User: The target is a bacterial NUDIX hydrolase, and the binder is a nanobody.
Target sequence: MEAGQPRTLAQVAVSRSKSKSESRHGDADVRAAGGVVRRYRGVTHRLEVALVHRPRYDDWSFPKGKRDGKETDQETAIREVAEETGFRCTLGADLGAVSYSDAYGRSKVVRYWVMDLAADEDGETFEPNREVDELRWCRPRQADRLLSYDHDRVLLDRLKQVRA
Starting nanobody sequence: QVQLQESGGGLVQPGGSLRLSCAASGRGFSVFTMGWFRQAPGKGREFVASISRNGGTTDYTDSVKGRFTISRDNAKNTMYLQMNNLKPEDTATYYCARQRLLYTGNSEESYDHWGQGTQVTVSS

Predicted complex (target, then binder):
């Protein structure tokens, strides 16, 4: 359980340092990247975002994970979303970083991007795996209620700012 | 975190056949384009074949077209290379590899996860 979310005192405004994306959060113990995967459904084009459930923590969050090898943060985000959700996505707007303490007390910085499903992707290919056992497409209000952590809810606000 | 393990190599006579397997561990196998590369002694690693995530698109280097067939079984997290009518020139260590997302093409640099390799030797 991310009980340390009240530790939002370390919560950070959106970081746009592209050449040294981790510089404002440079002392973070853990660096990761992820995606707010969106789709538009129905005749009214209602926005939905994909949330994932992790059985280890019994929590709901956006898909994310740590860098692998010499990946950029963008490459990490795309790969982790693909591995966790089964969706191939295209990278959209930069939503910046959020920072918090993880369940082990380590400082963590996660970069997020808006992501859209690739043209040949229908959003229905999710299969449970060891790290993620459920995926739910949620409208923003539903996502706000379902997300386990305030630092993830910030991304919903940022998403509103880039939708126009 | 993904680990790739090749198997099925060995010694075979010219004109013979072998089937290579590549078992993938970890998550997300069905999302990625996969490929086979090979490296003969003293040479660079060269592209052999690739297969898209759903098996719908395949590509082959010219020297193996018509003789080699790449396939995959996403339910088993496994990719295969059926090699028929083998020639001495096919002697090499064969590697399976996973293509980086957002990259295309047959260059070694577009792949970022590699198996340890399996030896194929077509009799001298």
């Amino acid at each position: 359980m991310e009980a340390g979310q009240p530790r939002t005192l370390a919560q950070v405004a959106v970081s746009r340092s592209k050449s040294k994306s981790e510089s404002r959060h440079g002392d973070a113990d853990v660096r990761a990247a992820g995606g707010v995967v969106r789709r538009y459904r129905g005749v009214t084009h209602r926005l939905e975002v994909a949330l994932v459930h992790r059985p280890r923590y019994d929590d709901w969050s956006f898909p994310k994970g740590k860098r692998d090898g010499k990946e950029t943060d963008q490459e990490t985000a795309i790969r982790e979303v693909a591995e966790e959700t089964g969706f191939r996505c295209t990278l959209g707007a930069d939503l910046g970083a959020v920072s918090y303490s993880d369940a082990y007390g380590r400082s963590k910085v996660v970069r997020y991007w808006v992501m859209d499903l690739a043209a040949d992707e229908d959003g229905e290919t999710f299969e449970p795996n060891r790290e993620v056992d459920e995926l739910r497409w949620c409208r923003p209000r539903q996502a706000d209620r379902l997300l386990s952590y305030d630092h993830d809810r910030v991304l919903l606000d940022r998403l509103k700012q880039v939708r126009a | 975190q993904v680990q790739l393990q090749e198997s099925g190599g060995g010694l075979v006579q010219p004109g013979g056949s072998l089937r290579l397997s590549c078992a993938a561990s970890g998550r997300g196998f069905s999302v990625f384009t996969m490929g086979w590369f090979r490296q003969a002694p003293g040479k660079g690693r060269e592209f052999v074949a690739s297969i898209s995530r759903n098996g719908g698109t395949t590509d082959y280097t010219d020297s193996v077209k018509g003789r080699f067939t790449i396939s995959r079984d996403n339910a088993k997290n496994t990719m295969y290379l059926q090699m028929n009518n083998l020639k001495p020139e096919d002697t090499a260590t064969y590697y399976c590899a996973r293509q980086r997302l957002l990259y295309t093409g047959n260059s070694e640099e577009s792949y970022d996860h590699w198996g340890q390799g399996t030896q194929v030797t077509v009799s001298s």
Whether a candidate binds, and how well, is a structure model's prediction here; no assay has measured any of it. Residues are counted sequentially along each chain. Tell me whether the first candidate, with T to Y at position 33 in CDR1 and T to D at 104 and D to Y at 112 in CDR3, leaves the nanobody binding better or worse than the start.

Advisor: Better, by prediction, so all three substitutions carry forward into the new parent. The binder's D112 sat close to the target's E71, negative beside negative. Y112 instead hydrogen-bonds through its side chain to the backbone of the target's D68 and K70, and rests against D68. Y33 only grazes the target's R88, and position 104 touches nothing before or after. Relieving the repulsion at E71 probably helps, but the three changes came together and the binder also shifts its pose.

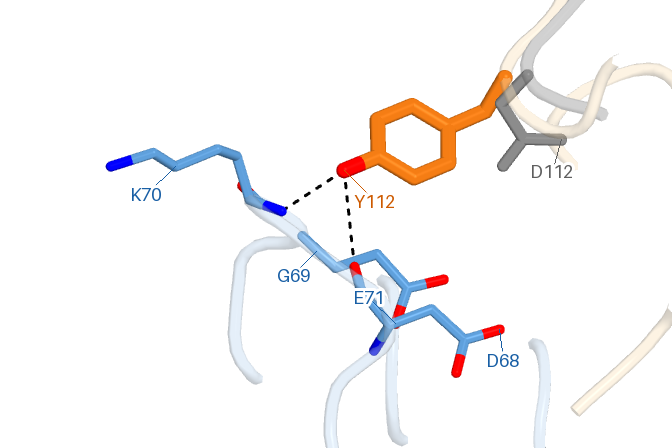
D to Y at position 112, with the old side chain in gray, the new one in orange and the target's D68, G69, K70 and E71 in blue. In every panel, a dashed line is a polar contact in that particular model; the text follows the consensus of the predictions, so the two can differ.

User: Would Y to D at position 33 together with L to D at 101, in CDR3, be a step backward for this binder?

Advisor: Yes, a large one: predicted binding is far worse, and the parent stays. In the parent, L101 lies against the target's I78, and Y33 lightly meets R88. The model settles on no reliable placement for the double mutant, so there are no new contacts to read. A likely factor is the charged aspartate replacing a greasy leucine beside I78, though the pair was not separated.

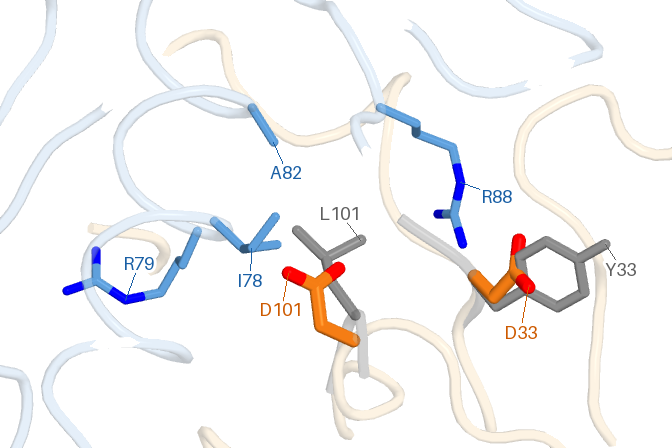
L to D at position 101 and Y to D at 33, laid onto the parent's pose, with the target's I78, R79, A82 and R88.

User: Does R to P at position 27, in CDR1, with Y to F at 112 render the binder less effective?

Advisor: Yes, less effective by prediction, so the parent is unchanged. R27 forms salt bridges with the target's E80, E83, E84 and E131; P27 keeps only a contact with E83. F112 gives up the hydrogen bonds to the backbone of D68 and K70 and leans on the target's R79 instead. Proline has no charge to offer those glutamates and phenylalanine has no hydroxyl, so either loss may contribute.

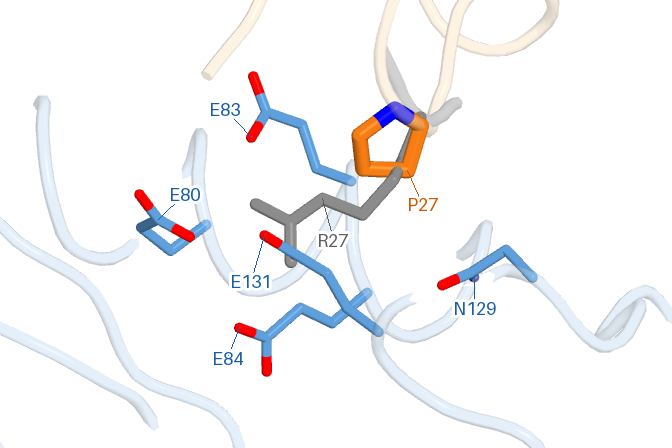
R to P at position 27, with the target's E80, E83, E84, N129 and E131.

User: Assess whether R to K at position 27, combined with R to I at 53 in CDR2, damages binding to the target.

Advisor: It does, and the predicted damage is large; the parent stays. K27 remains positive and covers much the same surface, but its only salt bridge is with the target's E131. I53 still touches R88 but loses R53's salt bridge with the target's E121, which an uncharged side chain cannot replace. That may be part of the cost. The pose also moves, and V31 loses its backbone hydrogen bond to R88.

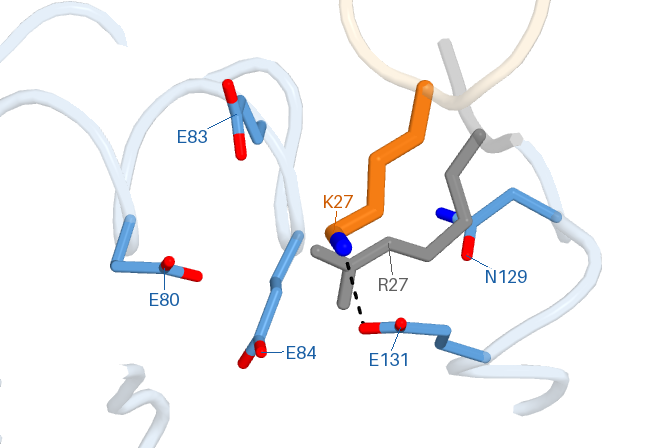
R to K at position 27, with the target's E80, E83, E84, N129 and E131.

User: If I may ask, does R to H at position 27 with Y to N at 112 reduce how well the binder holds onto the target?

Advisor: Yes, the predicted hold is far weaker, and the parent remains. H27 hydrogen-bonds to the target's N129 and touches E131, but none of R27's four salt bridges survives. N112 hydrogen-bonds to E71 in place of tyrosine's bonds to the D68 and K70 backbone. Histidine is mostly uncharged at neutral pH, so it is probably a weak substitute for arginine among glutamates. V31 again loses its backbone hydrogen bond to R88.

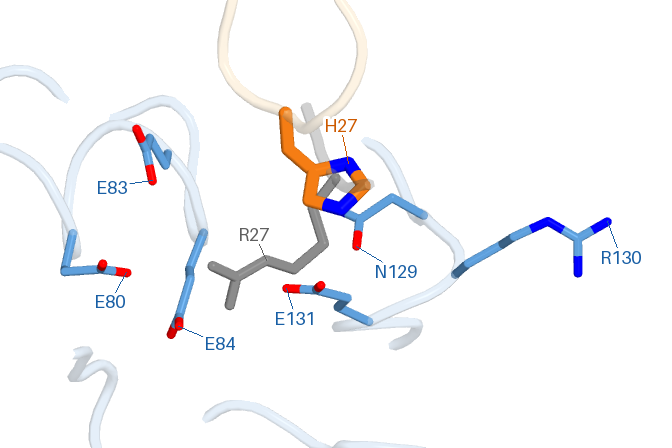
R to H at position 27, with the target's E80, E83, E84, N129, R130 and E131.

User: Tell me whether V to D at position 31, in CDR1, with L to I at 102, in CDR3, leaves the binder better or worse than the parent.

Advisor: Far worse, the model predicts, so neither substitution is kept. V31 nestles against the target's A82, G86 and R88 and makes a backbone hydrogen bond to R88, while L102 covers E75 and I78. The variant's placement is too uncertain to show what replaces these contacts. Putting a charge where valine meets A82 is the likelier problem, but leucine to isoleucine was changed alongside it.

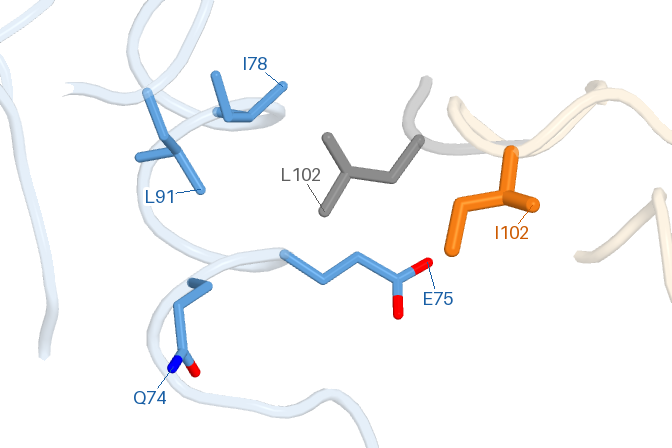
L to I at position 102, laid onto the parent's pose, with the target's Q74, E75, I78 and L91.

User: Would R to I at position 27 with Q to D at 99, in CDR3, be a step backward?

Advisor: No, a step forward in the predictions, and both substitutions enter the parent. I27 drops all of R27's salt bridges but lies across the target's E83, E84, N129, R130 and E131. Q99 touched nothing lasting, whereas D99 forms a salt bridge with the target's R88. Y33 and L101 now also rest against R88, and R53 turns from R88 to hydrogen-bond with the backbone of G86. The new pairing of opposite charges at R88 is a plausible source of the gain, though the two edits were not tested apart.

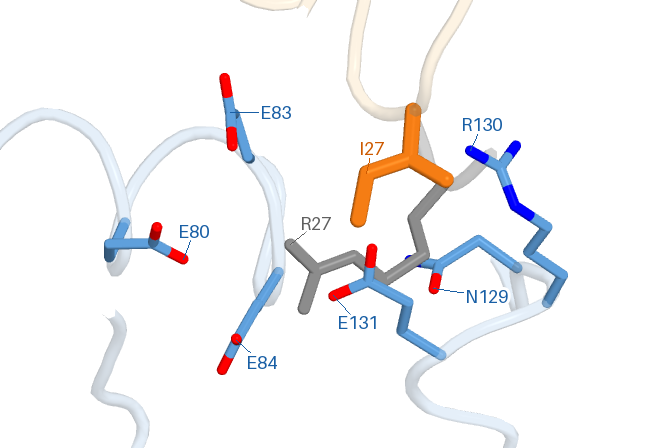
R to I at position 27, with the target's E80, E83, E84, N129, R130 and E131.

User: Does L to F at position 102 with Y to F at 103, both in CDR3, render the binder less effective?

Advisor: No; it is predicted to be about equally effective, and the parent stays as it was. F102 makes only slight contact with the target's I78, where L102 covered both E75 and I78. Y103 had just a faint contact with E75, and F103 has none. R53 picks up contact with R88, which may offset what leucine gave up.

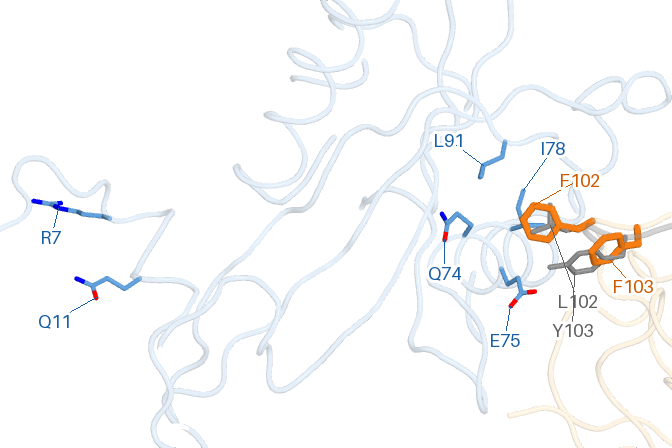
L to F at position 102 and Y to F at 103, with the target's R7, Q11, Q74, E75, I78 and L91.

User: Assess whether V to L at position 31 with F to Y at 32, neighbors in CDR1, damages binding.

Advisor: It does, severely by prediction, and the parent is retained. L31 keeps the backbone hydrogen bond to R88 and reaches the target's A82, E83 and G86. Y32, however, only skims R79 and E83, where F32 sat firmly. Y33 gains a hydrogen bond to D120, but I27 loses touch with E84, N129 and R130. The larger leucine may be pushing the loop out of place, though F to Y could share the blame.

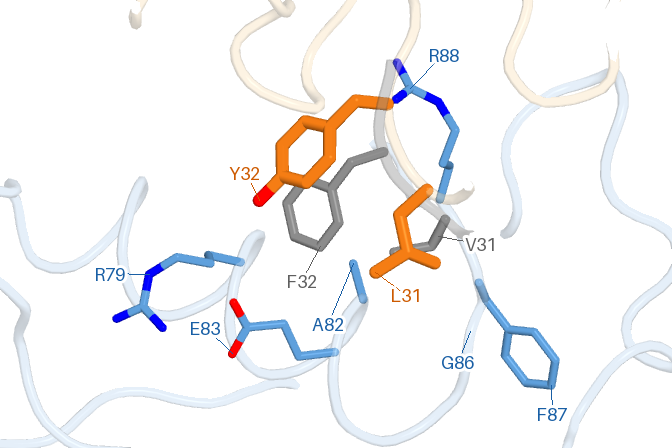
V to L at position 31 and F to Y at 32, with the target's R79, A82, E83, G86, F87 and R88.

User: Does I to R at position 27, with Y to S at 103, loosen the binder's hold on the target?

Advisor: Yes, the hold is predicted to be weaker, so I27 and Y103 stay. R27 regains salt bridges with the target's E80, E83, E84 and E131 but leaves N129 and R130. S103 loses only the faint touch on E75. More salt bridges do not bring a better prediction here, possibly because charged groups must shed water to pair.

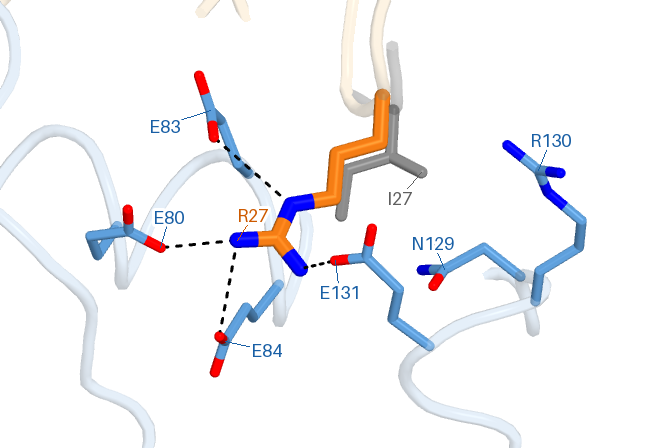
I to R at position 27, with the target's E80, E83, E84, N129, R130 and E131.

User: Tell me whether Y to T at position 103 with D to Y at 104, side by side in CDR3, makes the binder better or worse than the parent.

Advisor: Better, by prediction, and the parent takes up both. The contacts do not say why: T103 loses Y103's slight touch on the target's E75, and position 104 makes no lasting contact as either aspartate or tyrosine. An effect on the loop itself is possible, but nothing here shows it.

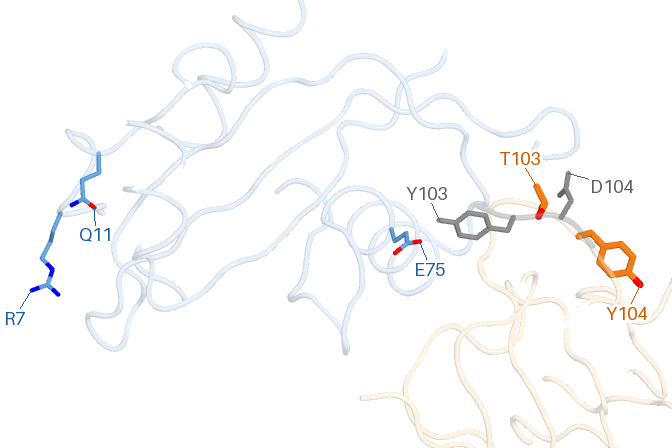
Y to T at position 103 and D to Y at 104, with the target's R7, Q11 and E75.

User: Would I to R at position 27 with Y to T at 33 be a step backward for this parent?

Advisor: Yes, binding is predicted to worsen, and the parent stands. R27 again forms its four salt bridges, but otherwise rests only against E83. T33 no longer reaches the target's R88, and L101 loses R79, A82 and R88. Threonine is probably too small to replace tyrosine's broad contact with R88. R100 and L102 gain contact with E75 and Q74, without rescuing the prediction.

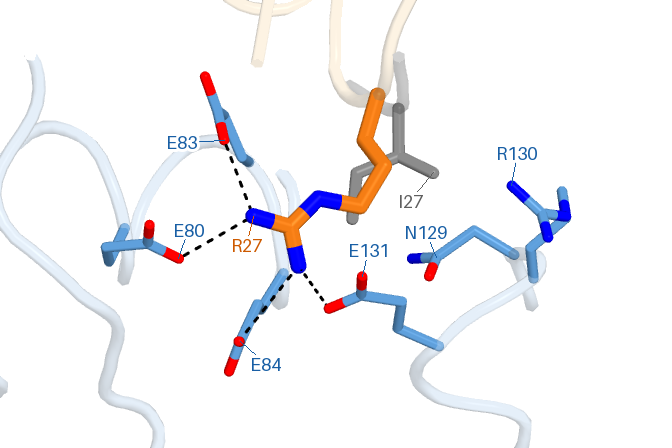
I to R at position 27, with the target's E80, E83, E84, N129, R130 and E131.

User: Does R to Q at position 100, in CDR3, with Y to I at 112 render the binder less effective?

Advisor: Yes, far less effective in the predictions, so neither is adopted. R100 forms a salt bridge with the target's E75; Q100 merely brushes I78. I112 touches E75 but loses Y112's hydrogen bonds to the backbone of D68, K70 and E71. Glutamine carries no charge to pair with E75, which may account for some of the drop.

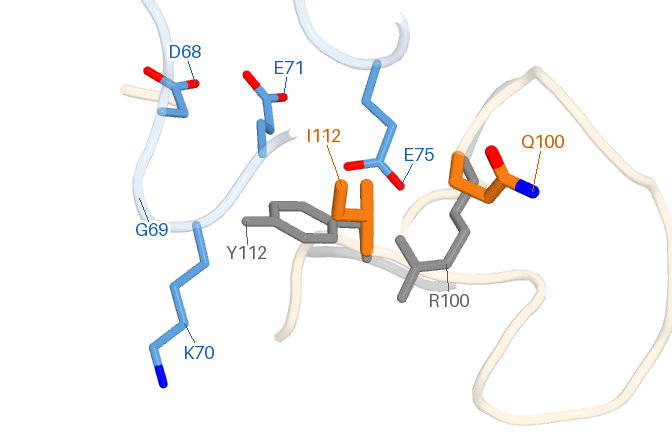
Y to I at position 112 and R to Q at 100, with the target's D68, G69, K70, E71 and E75.

User: Assess whether V to L at position 31, Y to K at 112 and H to Y at 113, also in CDR3, damage binding together.

Advisor: They do, and heavily, by prediction; the parent is kept. V31 fits against the target's A82, G86, F87 and R88, Y112 bonds to the backbone of D68, K70 and E71, and H113 hydrogen-bonds to D68. The model finds no dependable pose for the variant, so the fate of those contacts is unknown. Leucine's extra bulk at 31 is one suspect among three.

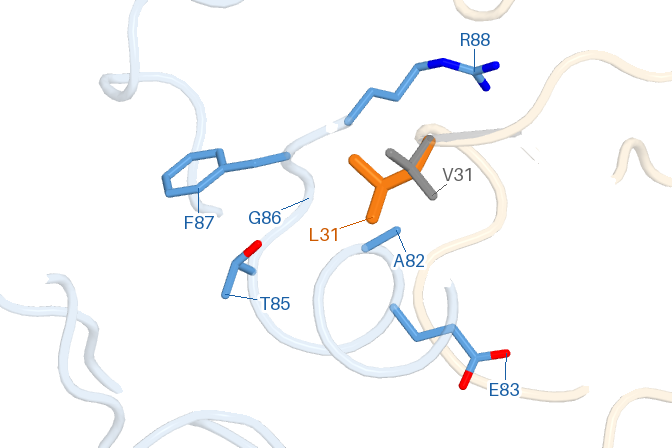
V to L at position 31, laid onto the parent's pose, with the target's A82, E83, T85, G86, F87 and R88.

User: Does S to R at position 52, in CDR2, with Y to A at 112 weaken the hold?

Advisor: No, the predicted hold becomes firmer, and both substitutions join the parent. S52 was idle; R52 comes just within reach of the target's D120. A112 touches nothing, so Y112's hydrogen bonds to the target's backbone are gone, as is H113's bond to D68. R53 gains contact with T125. Attraction between R52 and D120 may help, but the contacts do not fully explain a gain after such losses.

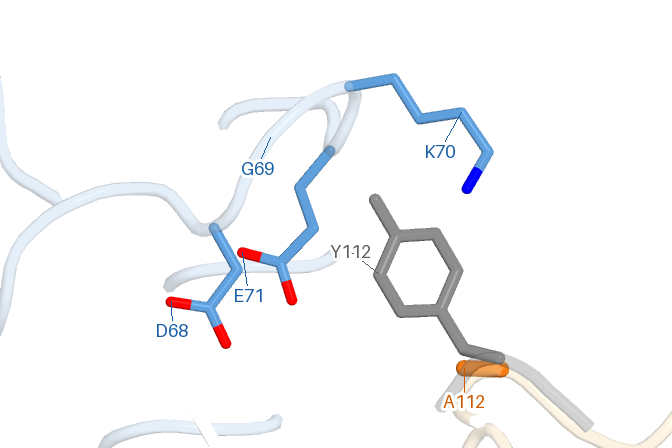
Y to A at position 112, with the target's D68, G69, K70 and E71.

User: Tell me whether I to K at position 27 with Y to D at 33 leaves the binder better or worse than this parent.

Advisor: Much worse, according to the predictions, so the parent keeps I27 and Y33. K27 gains salt bridges with the target's E83 and E131, and D33 forms one with R88. Yet L101 loses R79 and A82, and R53 swings from T125 back toward R88, positive near positive. The lost leucine contacts may matter, but they do not clearly account for so large a drop.

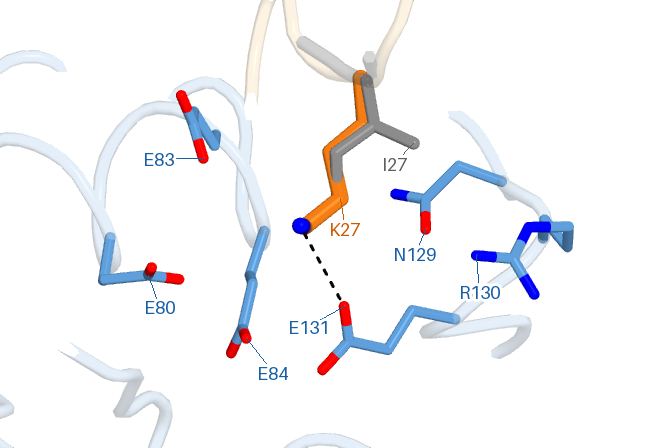
I to K at position 27, with the target's E80, E83, E84, N129, R130 and E131.

User: Would G to Y at position 26, in CDR1, with L to I at 101 and L to K at 102 be a step backward?

Advisor: Yes, a large one by prediction, and the parent is unchanged. Y26 loses G26's light touch on the target's R130. I101 holds I78, A82 and R88, and adds a backbone hydrogen bond to R88, but leaves R79. K102 still covers E75 and I78. With so much contact preserved, the interface does not explain the size of the loss.

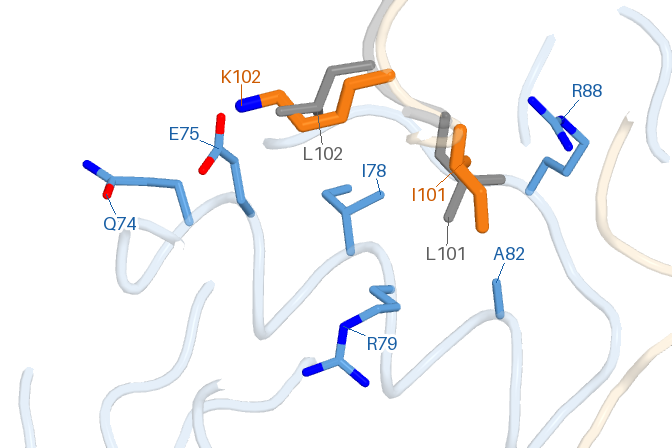
L to I at position 101 and L to K at 102, with the target's Q74, E75, I78, R79, A82 and R88.

User: Which design is the overall best, and what does this target want from a binder?

Advisor: The best is the parent that gained R52 and A112, predicted to bind far better than the start.
Final nanobody sequence: QVQLQESGGGLVQPGGSLRLSCAASGIGFSVFYMGWFRQAPGKGREFVASIRRNGGTTDYTDSVKGRFTISRDNAKNTMYLQMNNLKPEDTATYYCARDRLLTYGNSEESYAHWGQGTQVTVSS

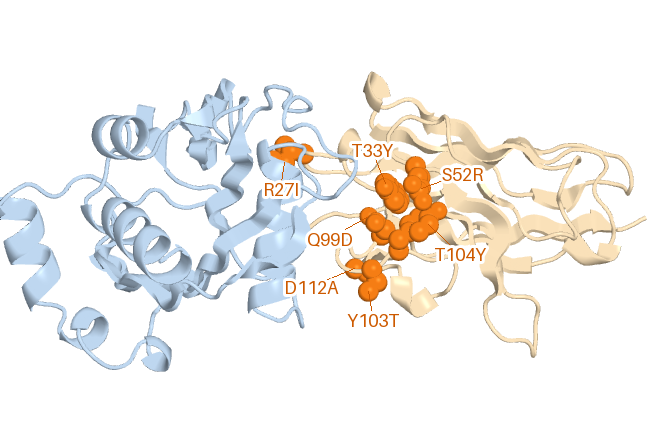
The whole final complex, with the target in pale blue, the binder in pale orange and the side chains that differ from the start as orange spheres.

The predictions favor a greasy core edged with well-placed charges. At the core, L101 lies against the target's I78, R79, A82 and R88, and L102 against E75 and I78. Aspartate or isoleucine at 101 appears only in losing combinations; at 102, phenylalanine came out about even. V31 favors a compact, uncharged side chain near A82 and G86, since both leucine and aspartate fared badly in company. F32 meets E83, and its one swap, to tyrosine, was also in a losing pair.

At 27, isoleucine is favored over arginine or lysine, despite the surrounding glutamates, though every comparison had a partner edit. At 33, tyrosine's broad face suits R88; threonine and aspartate both came with losses.

Charge seems most useful where it meets a specific opposite: R53 with E121, R98 with E83, R100 with E75 and D99 with R88. Replacing R53 with isoleucine or R100 with glutamine accompanied large predicted losses, while R98 was never varied. At 112, avoid aspartate near E71; tyrosine makes good contacts, yet alanine was accepted alongside R52. Positions 103 and 104 improved as a pair without touching the target, so the advice there is only to keep T103 and Y104 together.